# Side-chain preferences of a nanobody directed at an actinomycete DUF732 protein

The target is a DUF732 domain-containing protein from Actinomycetes, and the sequence used here may represent a single domain of it. The site is a largely helical surface bordered by loops, with both polar and hydrophobic side chains.

Target sequence: MRIRLMLSIVGAAIALAAPAGADDGDQTFLADLDRAGIHYSDPDQAVTAGKTVCSLKDSGTSNDDVVTDLTDQNPGFAPEKAAKFATIATNDLCPQNAEGGAQSSD

Starting nanobody (VHH) sequence: EVQLVESGGGVVQPGGSLRLSCAASGFTVSSRTMYWYRQAAGIERELIASIFISGSTNYVKSVKGRFTISRDNSENTMYLQMNSLRAEDTGLYYCATASFGRGGVDSTQHWGQGTLVTVSS

Folding the sequences together gives this model.
């Protein structure tokens, strides 16, 4: 019963995962944060933080400076987790900024 | 309560200069990373300049060397000095900052109302 219900709910939950206007990249991002053990209380606010990483990288901010900014602005956020967060946000929300592209010209 | 108010926008000719101001309340401008964004018609907002808590700055290529972000703690105000303005600099300019939840990545962005810059020949 639980296993059958969980599988059915997971399938339906995918369909229910913020169908009202949420981007597919936002849902992937949140799932990847969960998988990495990066905690947030409000999914919209977590996406906002991830999109800030993207804006910084789009503007030419280096990955190291993004990680420093995350830790400076959020002292409870360990540098290792901030680095994972920045990587996940880049890959899921702004893949044009992934490895080699984001740091080479700015 | 965090509030941001932009001013200083206007109409200038190409090659002209403007200085935008972002008056902050509810926090000290040096205690958070602060941003300038611009939005041209039909385009999403673009982050163009950042000033970090450390005082370090970053600029997009299209404005680097022409725009300077700064802050004045005594006035609790951030500035954007815009020199050598071009037609493509036309747009609505917003200042922004973020609040973070304790121990997490939950972020709430705060925006001003925007100030219009028009560069026309």
């Amino acid at each position: 019963m639980r296993i059958r219900l969980m599988l059915s709910i997971v399938g339906a939950a995918i369909a229910l995962a913020a169908p009202a206007g949420a981007d597919d990249g936002d849902q992937t991002f949140l799932a990847d944060l969960d998988r990495a053990g990066i905690h947030y209380s409000d999914p919209d606010q977590a996406v906002t933080a991830g999109k800030t990483v993207c804006s910084l990288k789009d503007s030419g901010t280096s990955n190291d400076d993004v990680v420093t900014d995350l830790t400076d602005q959020n002292p409870g956020f360990a540098p290792e987790k901030a680095a994972k967060f920045a990587t996940i946000a880049t890959n899921d929300l702004c893949p044009q900024n992934a490895e080699g592209g984001a740091q080479s010209s700015d | 309560e965090v509030q941001l108010v932009e001013s200083g926008g206007g109409v200038v000719q190409p090659g002209g200069s403007l200085r935008l101001s972002c008056a902050a309340s509810g926090f000290t401008v040096s205690s958070r990373t602060m941003y300038w964004y611009r939005q041209a018609a039909g385009i999403e907002r673009e982050l163009i300049a950042s000033i970090f808590i450390s005082g370090s700055t970053n600029y997009v290529k299209s404005v680097k060397g022409r725009f300077t972000i700064s802050r004045d703690n005594s006035e609790n105000t951030m500035y954007l000095q815009m020199n050598s303005l071009r037609a493509e600099d036309t747009g609505l300019y917003y200042c922004a900052t973020a609040s973070f939840g304790r121990g997490g990545v939950d972020s709430t962005q705060h925006w001003g109302q925007g100030t219009l810059v028009t560069v026309s020949s």

All structures and binding effects described here are predictions and may be mistaken. Residues are numbered sequentially along each chain, not by an antibody scheme.

In the starting model, the binder's CDR1 and CDR2 loops meet target Leu56, Ser59, Thr61, Asp69, Asp72 and Gln73, with framework residues Leu47 and Val60 alongside. CDR3 extends across target residues from Ile38 to Thr52 and also reaches Gln73, Asn74, Phe77 and Phe85. Every change is made in the binder, and each mutant is compared with the parent sequence, meaning the best design up to that point.

## 1. Asn58 to Lys

Changing Asn58 to Lys in CDR2 weakens the modelled interaction. Asparagine hydrogen-bonds to target Ser59, including its backbone, and to Thr61. Lysine only rests against Thr61, and binder Leu47 also loses contact with Ser59. The long amine is probably a poor substitute for a short amide that both donates and accepts hydrogen bonds.

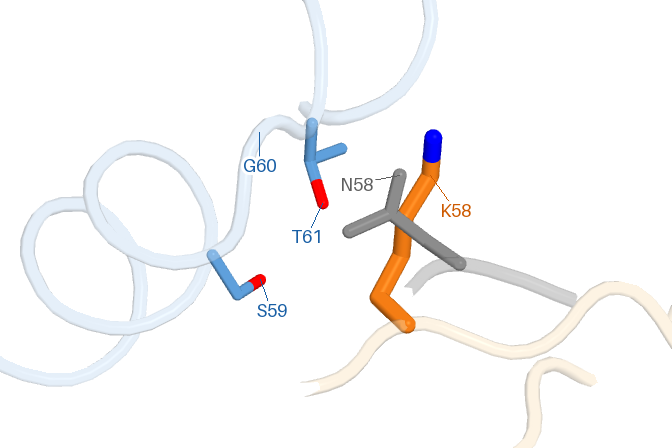
Asn58 (gray) to Lys (orange), with target Ser59, Gly60 and Thr61 in blue. Here and below, any dashes link polar atoms that lie close in one sampled model; the description keeps to bonds found in a majority of the models.

## 2. Val105 to Ile

The predicted effect of Val105 to Ile in CDR3 is roughly neutral, so the parent sequence stays. Both side chains lie against target Phe77 and Phe85. Isoleucine exchanges contacts with target Ile38 and Tyr40 for contact with Ala46 and a backbone hydrogen bond to His39, and these gains and losses appear to balance.

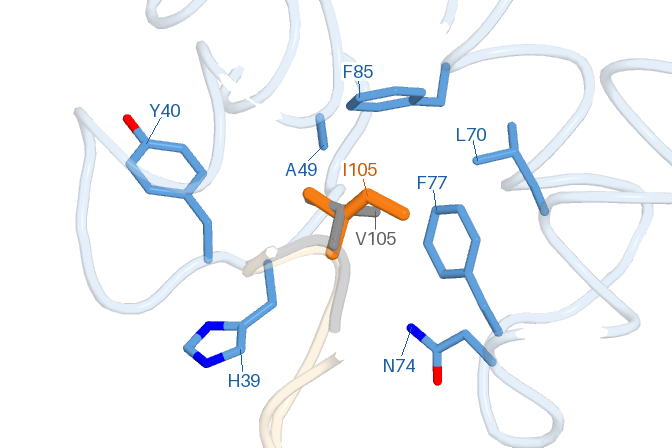
Val105 to Ile among target residues including His39, Tyr40, Phe77 and Phe85.

## 3. Asp106 to His

With Asp106 to His in CDR3, the mutant is far less likely to bind, by the model. Aspartate sits against target Tyr40, Ser41 and Gln45, hydrogen-bonding to the Ser41 side chain and the backbone of Ser41 and Asp42. The mutant cannot be placed reliably. A compact carboxylate suits backbone amide and hydroxyl donors in a way that an imidazole ring probably cannot match.

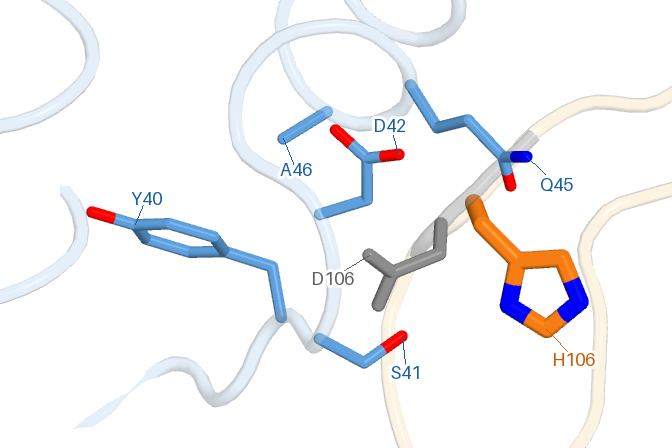
Asp106 to His beside target Tyr40, Ser41, Asp42 and Gln45.

## 4. Ile53 to Tyr and Asn58 to Thr

The CDR2 mutant combining Ile53 to Tyr with Asn58 to Thr is far inferior by the score. In the parent sequence, Ile53 leans on target Asp72 and Gln73 while Asn58 bonds to Ser59 and Thr61. No dependable arrangement emerges for the mutant. Tyrosine may be too bulky or threonine too short, but their effects cannot be separated.

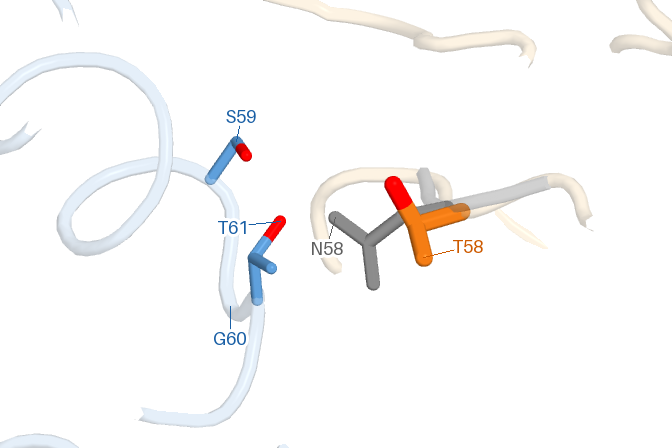
Asn58 to Thr, overlaid on the parent pose near target Ser59, Gly60 and Thr61.

## 5. Phe52 to His and Gly103 to Thr

Phe52 to His in CDR2, together with Gly103 to Thr in CDR3, has a strongly negative predicted effect. Phe52 covers target Leu56 and Asp69, whereas Gly103 only grazes Asn74. The mutant's position on the target is uncertain. A more polar ring could suit the leucine less well, or threonine could restrict a loop shape that glycine allows.

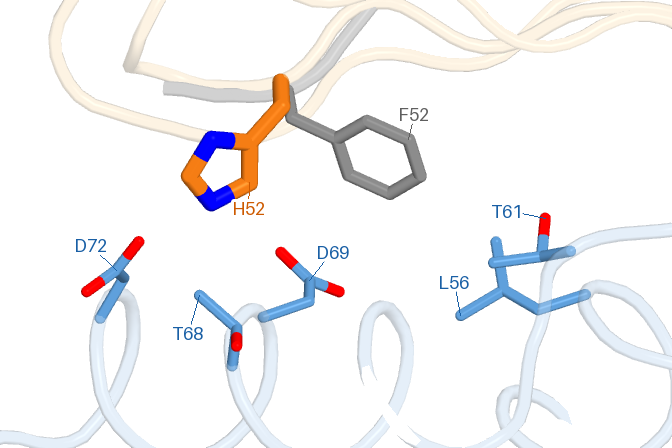
Phe52 to His, superimposed on the parent pose with target Leu56, Thr61 and Asp69.

## 6. Tyr35 to His and Thr108 to Ser

The modelled interaction becomes much weaker when Tyr35 to His in CDR1 accompanies Thr108 to Ser in CDR3. Tyr35 lightly touches target Thr52, Leu56, Asp69 and Gln73, and Thr108 hydrogen-bonds to Gln45. Both replacements are smaller and might leave gaps, but without a trustworthy mutant structure the cause remains open.

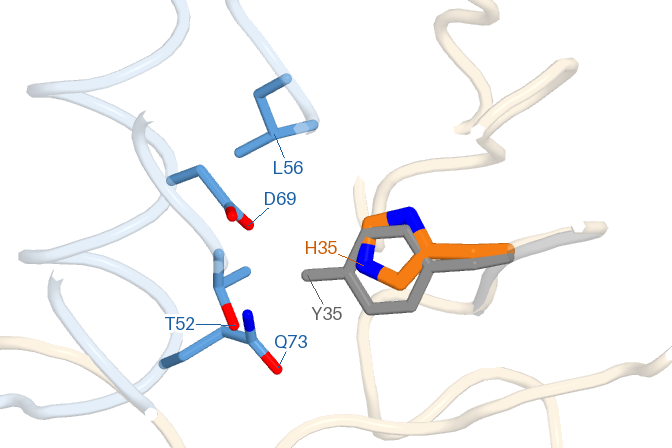
Tyr35 to His, laid onto the parent pose among target Thr52, Leu56, Asp69 and Gln73.

## 7. Asp106 to Tyr

Asp106 to Tyr gives a mutant that is far inferior by the score. Tyrosine keeps contact with target Gln45 but loses the aspartate's contact with Tyr40 and its hydrogen bonds to Ser41 and Asp42. As with histidine, a ring seems unable to replace the carboxylate at this target loop.

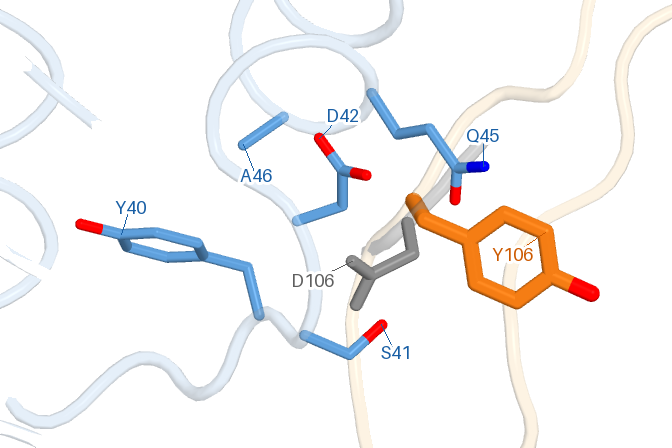
Asp106 to Tyr beside target Tyr40, Ser41, Asp42 and Gln45.

## 8. Thr33 to Tyr and Ile53 to Ser

Pairing Thr33 to Tyr in CDR1 with Ile53 to Ser makes binding much less likely, by the model. Thr33 fits closely against target Asp69 and Gln73 and hydrogen-bonds to both, while Ile53 meets Asp72 and Gln73. The mutant has no well-defined placement. Crowding by tyrosine and loss of the isoleucine's surface are both plausible causes.

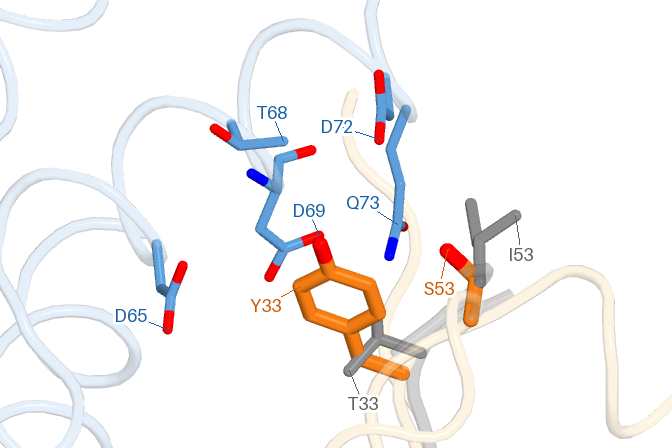
Thr33 to Tyr and Ile53 to Ser near target Asp69, Asp72 and Gln73.

## 9. Asp106 to Thr

For Asp106 to Thr, the predicted effect is strongly negative. The aspartate's bonding to target Ser41 and Asp42 gives way to a complex too uncertain to interpret. Since small threonine fares poorly along with histidine and tyrosine, bulk alone is an unlikely explanation, and the site probably favors the carboxylate's charge and geometry.

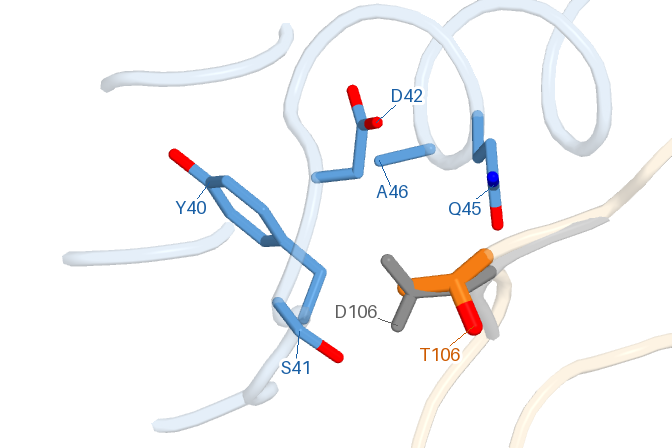
Asp106 to Thr, overlaid on the parent pose beside target Tyr40, Ser41, Asp42 and Gln45.

## 10. Val105 to Ile and Gln109 to Met

The CDR3 mutant combining Val105 to Ile with Gln109 to Met is superior by the score and becomes the parent sequence. Ile105 retains target Phe77 and Phe85 and exchanges Ile38 and Tyr40 for Ala46. Gln109 lies against target Thr48 and hydrogen-bonds to Thr52, whereas methionine only brushes them. Binder Thr108 also loses its bond to target Gln45.

Because Val105 to Ile alone is about neutral, Met109 probably contributes, either by itself or jointly with Ile105. The contacts do not explain the gain.

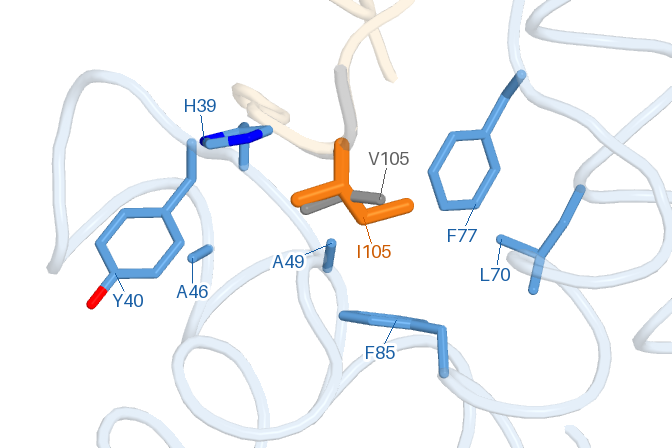
Val105 to Ile among target residues including Tyr40, Ala46, Phe77 and Phe85.

## 11. Ile53 to Glu and Thr108 to Asn

Introducing Ile53 to Glu and Thr108 to Asn into the new parent sequence greatly weakens the modelled interaction. Ile53 adjoins target Asp72 and Gln73, while Thr108 now makes only marginal contact with Gln45. The mutant's orientation is unresolved. Glutamate could be repelled by Asp72, although a cost from asparagine cannot be excluded.

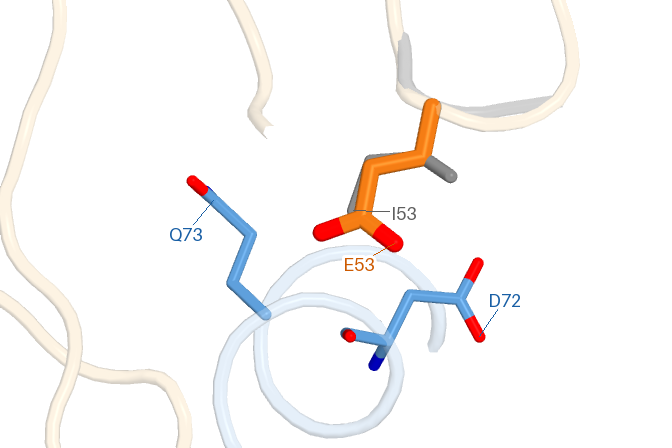
Ile53 to Glu, superimposed on the parent pose next to target Asp72 and Gln73.

## 12. Phe52 to Val and Asn58 to Thr

A mutant carrying Phe52 to Val and Asn58 to Thr is, by the model, far less likely to bind. Phe52 spans target Leu56 and Asp69, and Asn58 bonds to Ser59 and Thr61. The shorter, branched replacements may fail to reach these partners, but no reliable structure shows this, and neither change is tested alone.

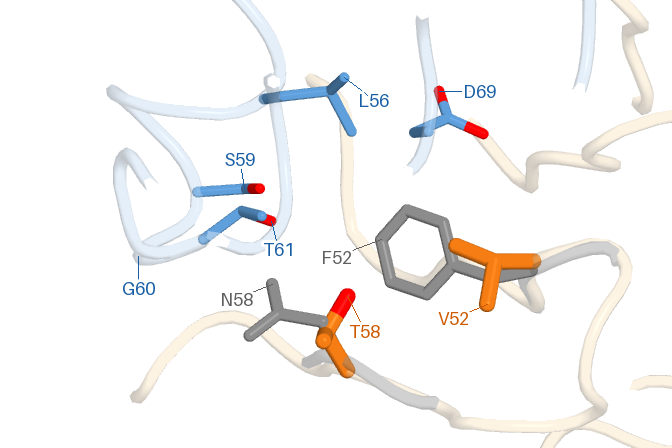
Phe52 to Val and Asn58 to Thr, laid onto the parent pose with target Leu56, Ser59, Thr61 and Asp69.

## 13. Ser107 to Ala

Ser107 to Ala in CDR3 has a positive predicted effect and is carried forward with Ile105 and Met109. Both serine and alanine form a backbone hydrogen bond with target Gln45 and sit against Ala49. Elsewhere, binder Tyr35 gains firmer contact with target Leu56. The serine hydroxyl has no hydrogen-bond partner on the target, so a methyl group may be easier to bury against Ala49.

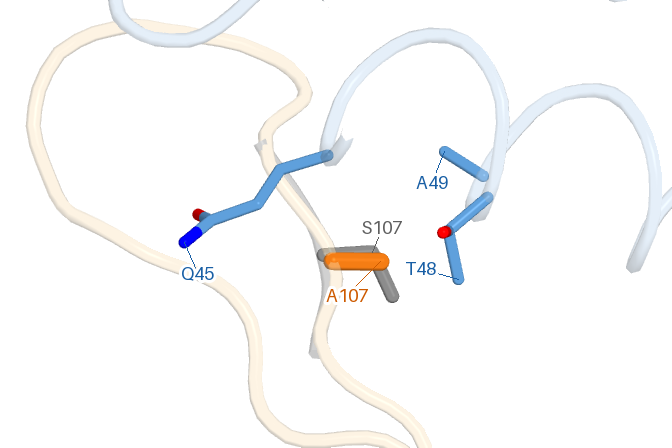
Ser107 to Ala beside target Gln45, Thr48 and Ala49.

## 14. Ala98 to Gly

With Ala98 to Gly in CDR3, the mutant is far inferior by the score. Either residue scarcely reaches target Gln73. Binder Gly101 and Asp106 gain hydrogen bonds to target Asn74 and Ser41, respectively, while Tyr35 loses its contact with target Leu56. These shifts do not readily account for so large a decline. The alanine may instead support the shape of CDR3, which glycine would make more flexible.

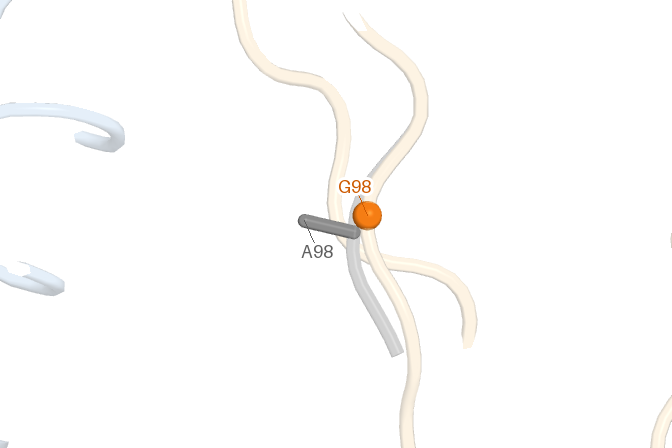
Ala98 to Gly, with no target residue near enough to be drawn.

## 15. Asn58 to Lys

In the current parent sequence, Asn58 to Lys again has a negative predicted effect. Lysine keeps contact with target Thr61 but forfeits the hydrogen bonds to it and to Ser59. Binder Ile105 gains contact with target Ala49, and Thr108 bonds to target Gln45, apparently without compensating. The agreement between backgrounds supports a role for the asparagine amide.

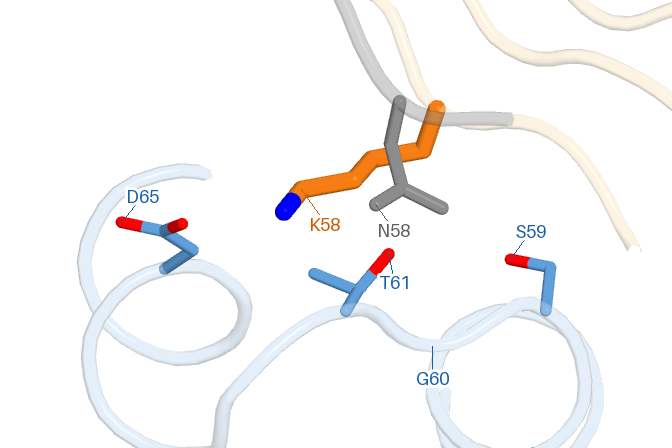
Asn58 to Lys with target Ser59, Gly60, Thr61 and Asp65.

## 16. Ile53 to Met and Phe100 to Val

When Ile53 to Met is combined with Phe100 to Val in CDR3, the modelled interaction gets much weaker. Both original residues rest on target Gln73, with Ile53 also meeting Asp72 and Phe100 meeting Asn74. The model cannot position the mutant with confidence. The flexibility of methionine, the loss of the aromatic ring or both may loosen the fit around Gln73.

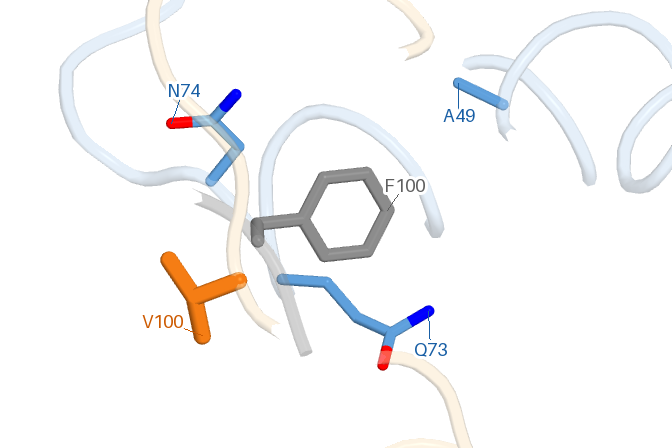
Phe100 to Val, overlaid on the parent pose near target Ala49, Gln73 and Asn74.

## 17. Ser50 to Gly

Ser50 to Gly in CDR2 leaves the nanobody much less likely to bind, by the model. Serine only skims target Leu56, and glycine makes no consistent target contact. Binder Leu47 also loses contact with target Ser59, and Ile105 loses a backbone hydrogen bond to target His39 that is present in the parent. Such dispersed losses suggest that Ser50 helps maintain the shape of the binding surface.

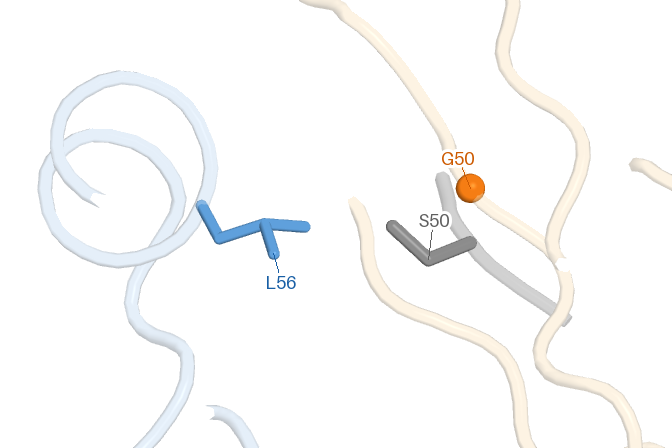
Ser50 to Gly beside target Leu56.

## The best design and what the target favors

The best design is mutant 13, which carries Val105 to Ile, Ser107 to Ala and Gln109 to Met. It is far superior to the starting sequence by the score, and its interface is predicted with confidence.

Final sequence: EVQLVESGGGVVQPGGSLRLSCAASGFTVSSRTMYWYRQAAGIERELIASIFISGSTNYVKSVKGRFTISRDNSENTMYLQMNSLRAEDTGLYYCATASFGRGGIDATMHWGQGTLVTVSS

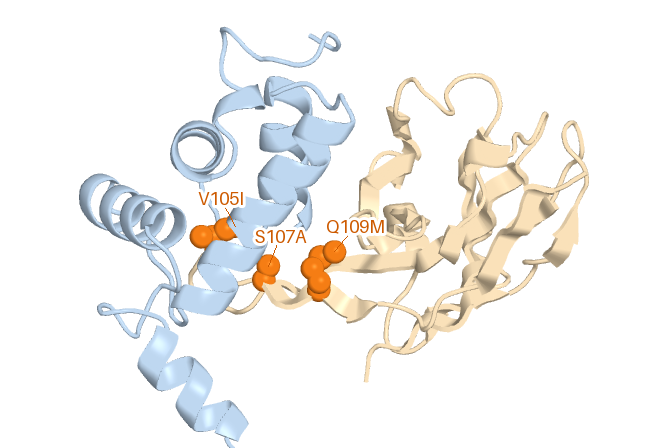
The whole final complex, with the target in pale blue, the binder in pale orange and side chains that differ from the start as orange spheres.

In CDR3, the predictions favor a branched hydrophobic residue at position 105 against target Phe77 and Phe85, aspartate at 106 to engage the backbone of target Ser41 and Asp42, and small, nonpolar alanine at 107 against target Ala49. Methionine at 109, which rests on target Thr48 in the final model, is favored in combination with Ile105.

In CDR2, they favor asparagine at 58 for its hydrogen bonds to target Ser59 and Thr61. The target surface formed by Leu56, Asp69, Asp72 and Gln73 is met by the binder's small, polar Thr33, aliphatic Ile53 and aromatic Tyr35, Phe52 and Phe100. Retaining these is favored too, although the evidence comes only from paired changes.

The predictions argue against histidine, tyrosine or threonine at 106, lysine at 58, and glycine at 50 or 98, where small side chains with little target contact may help hold the binding loops in shape.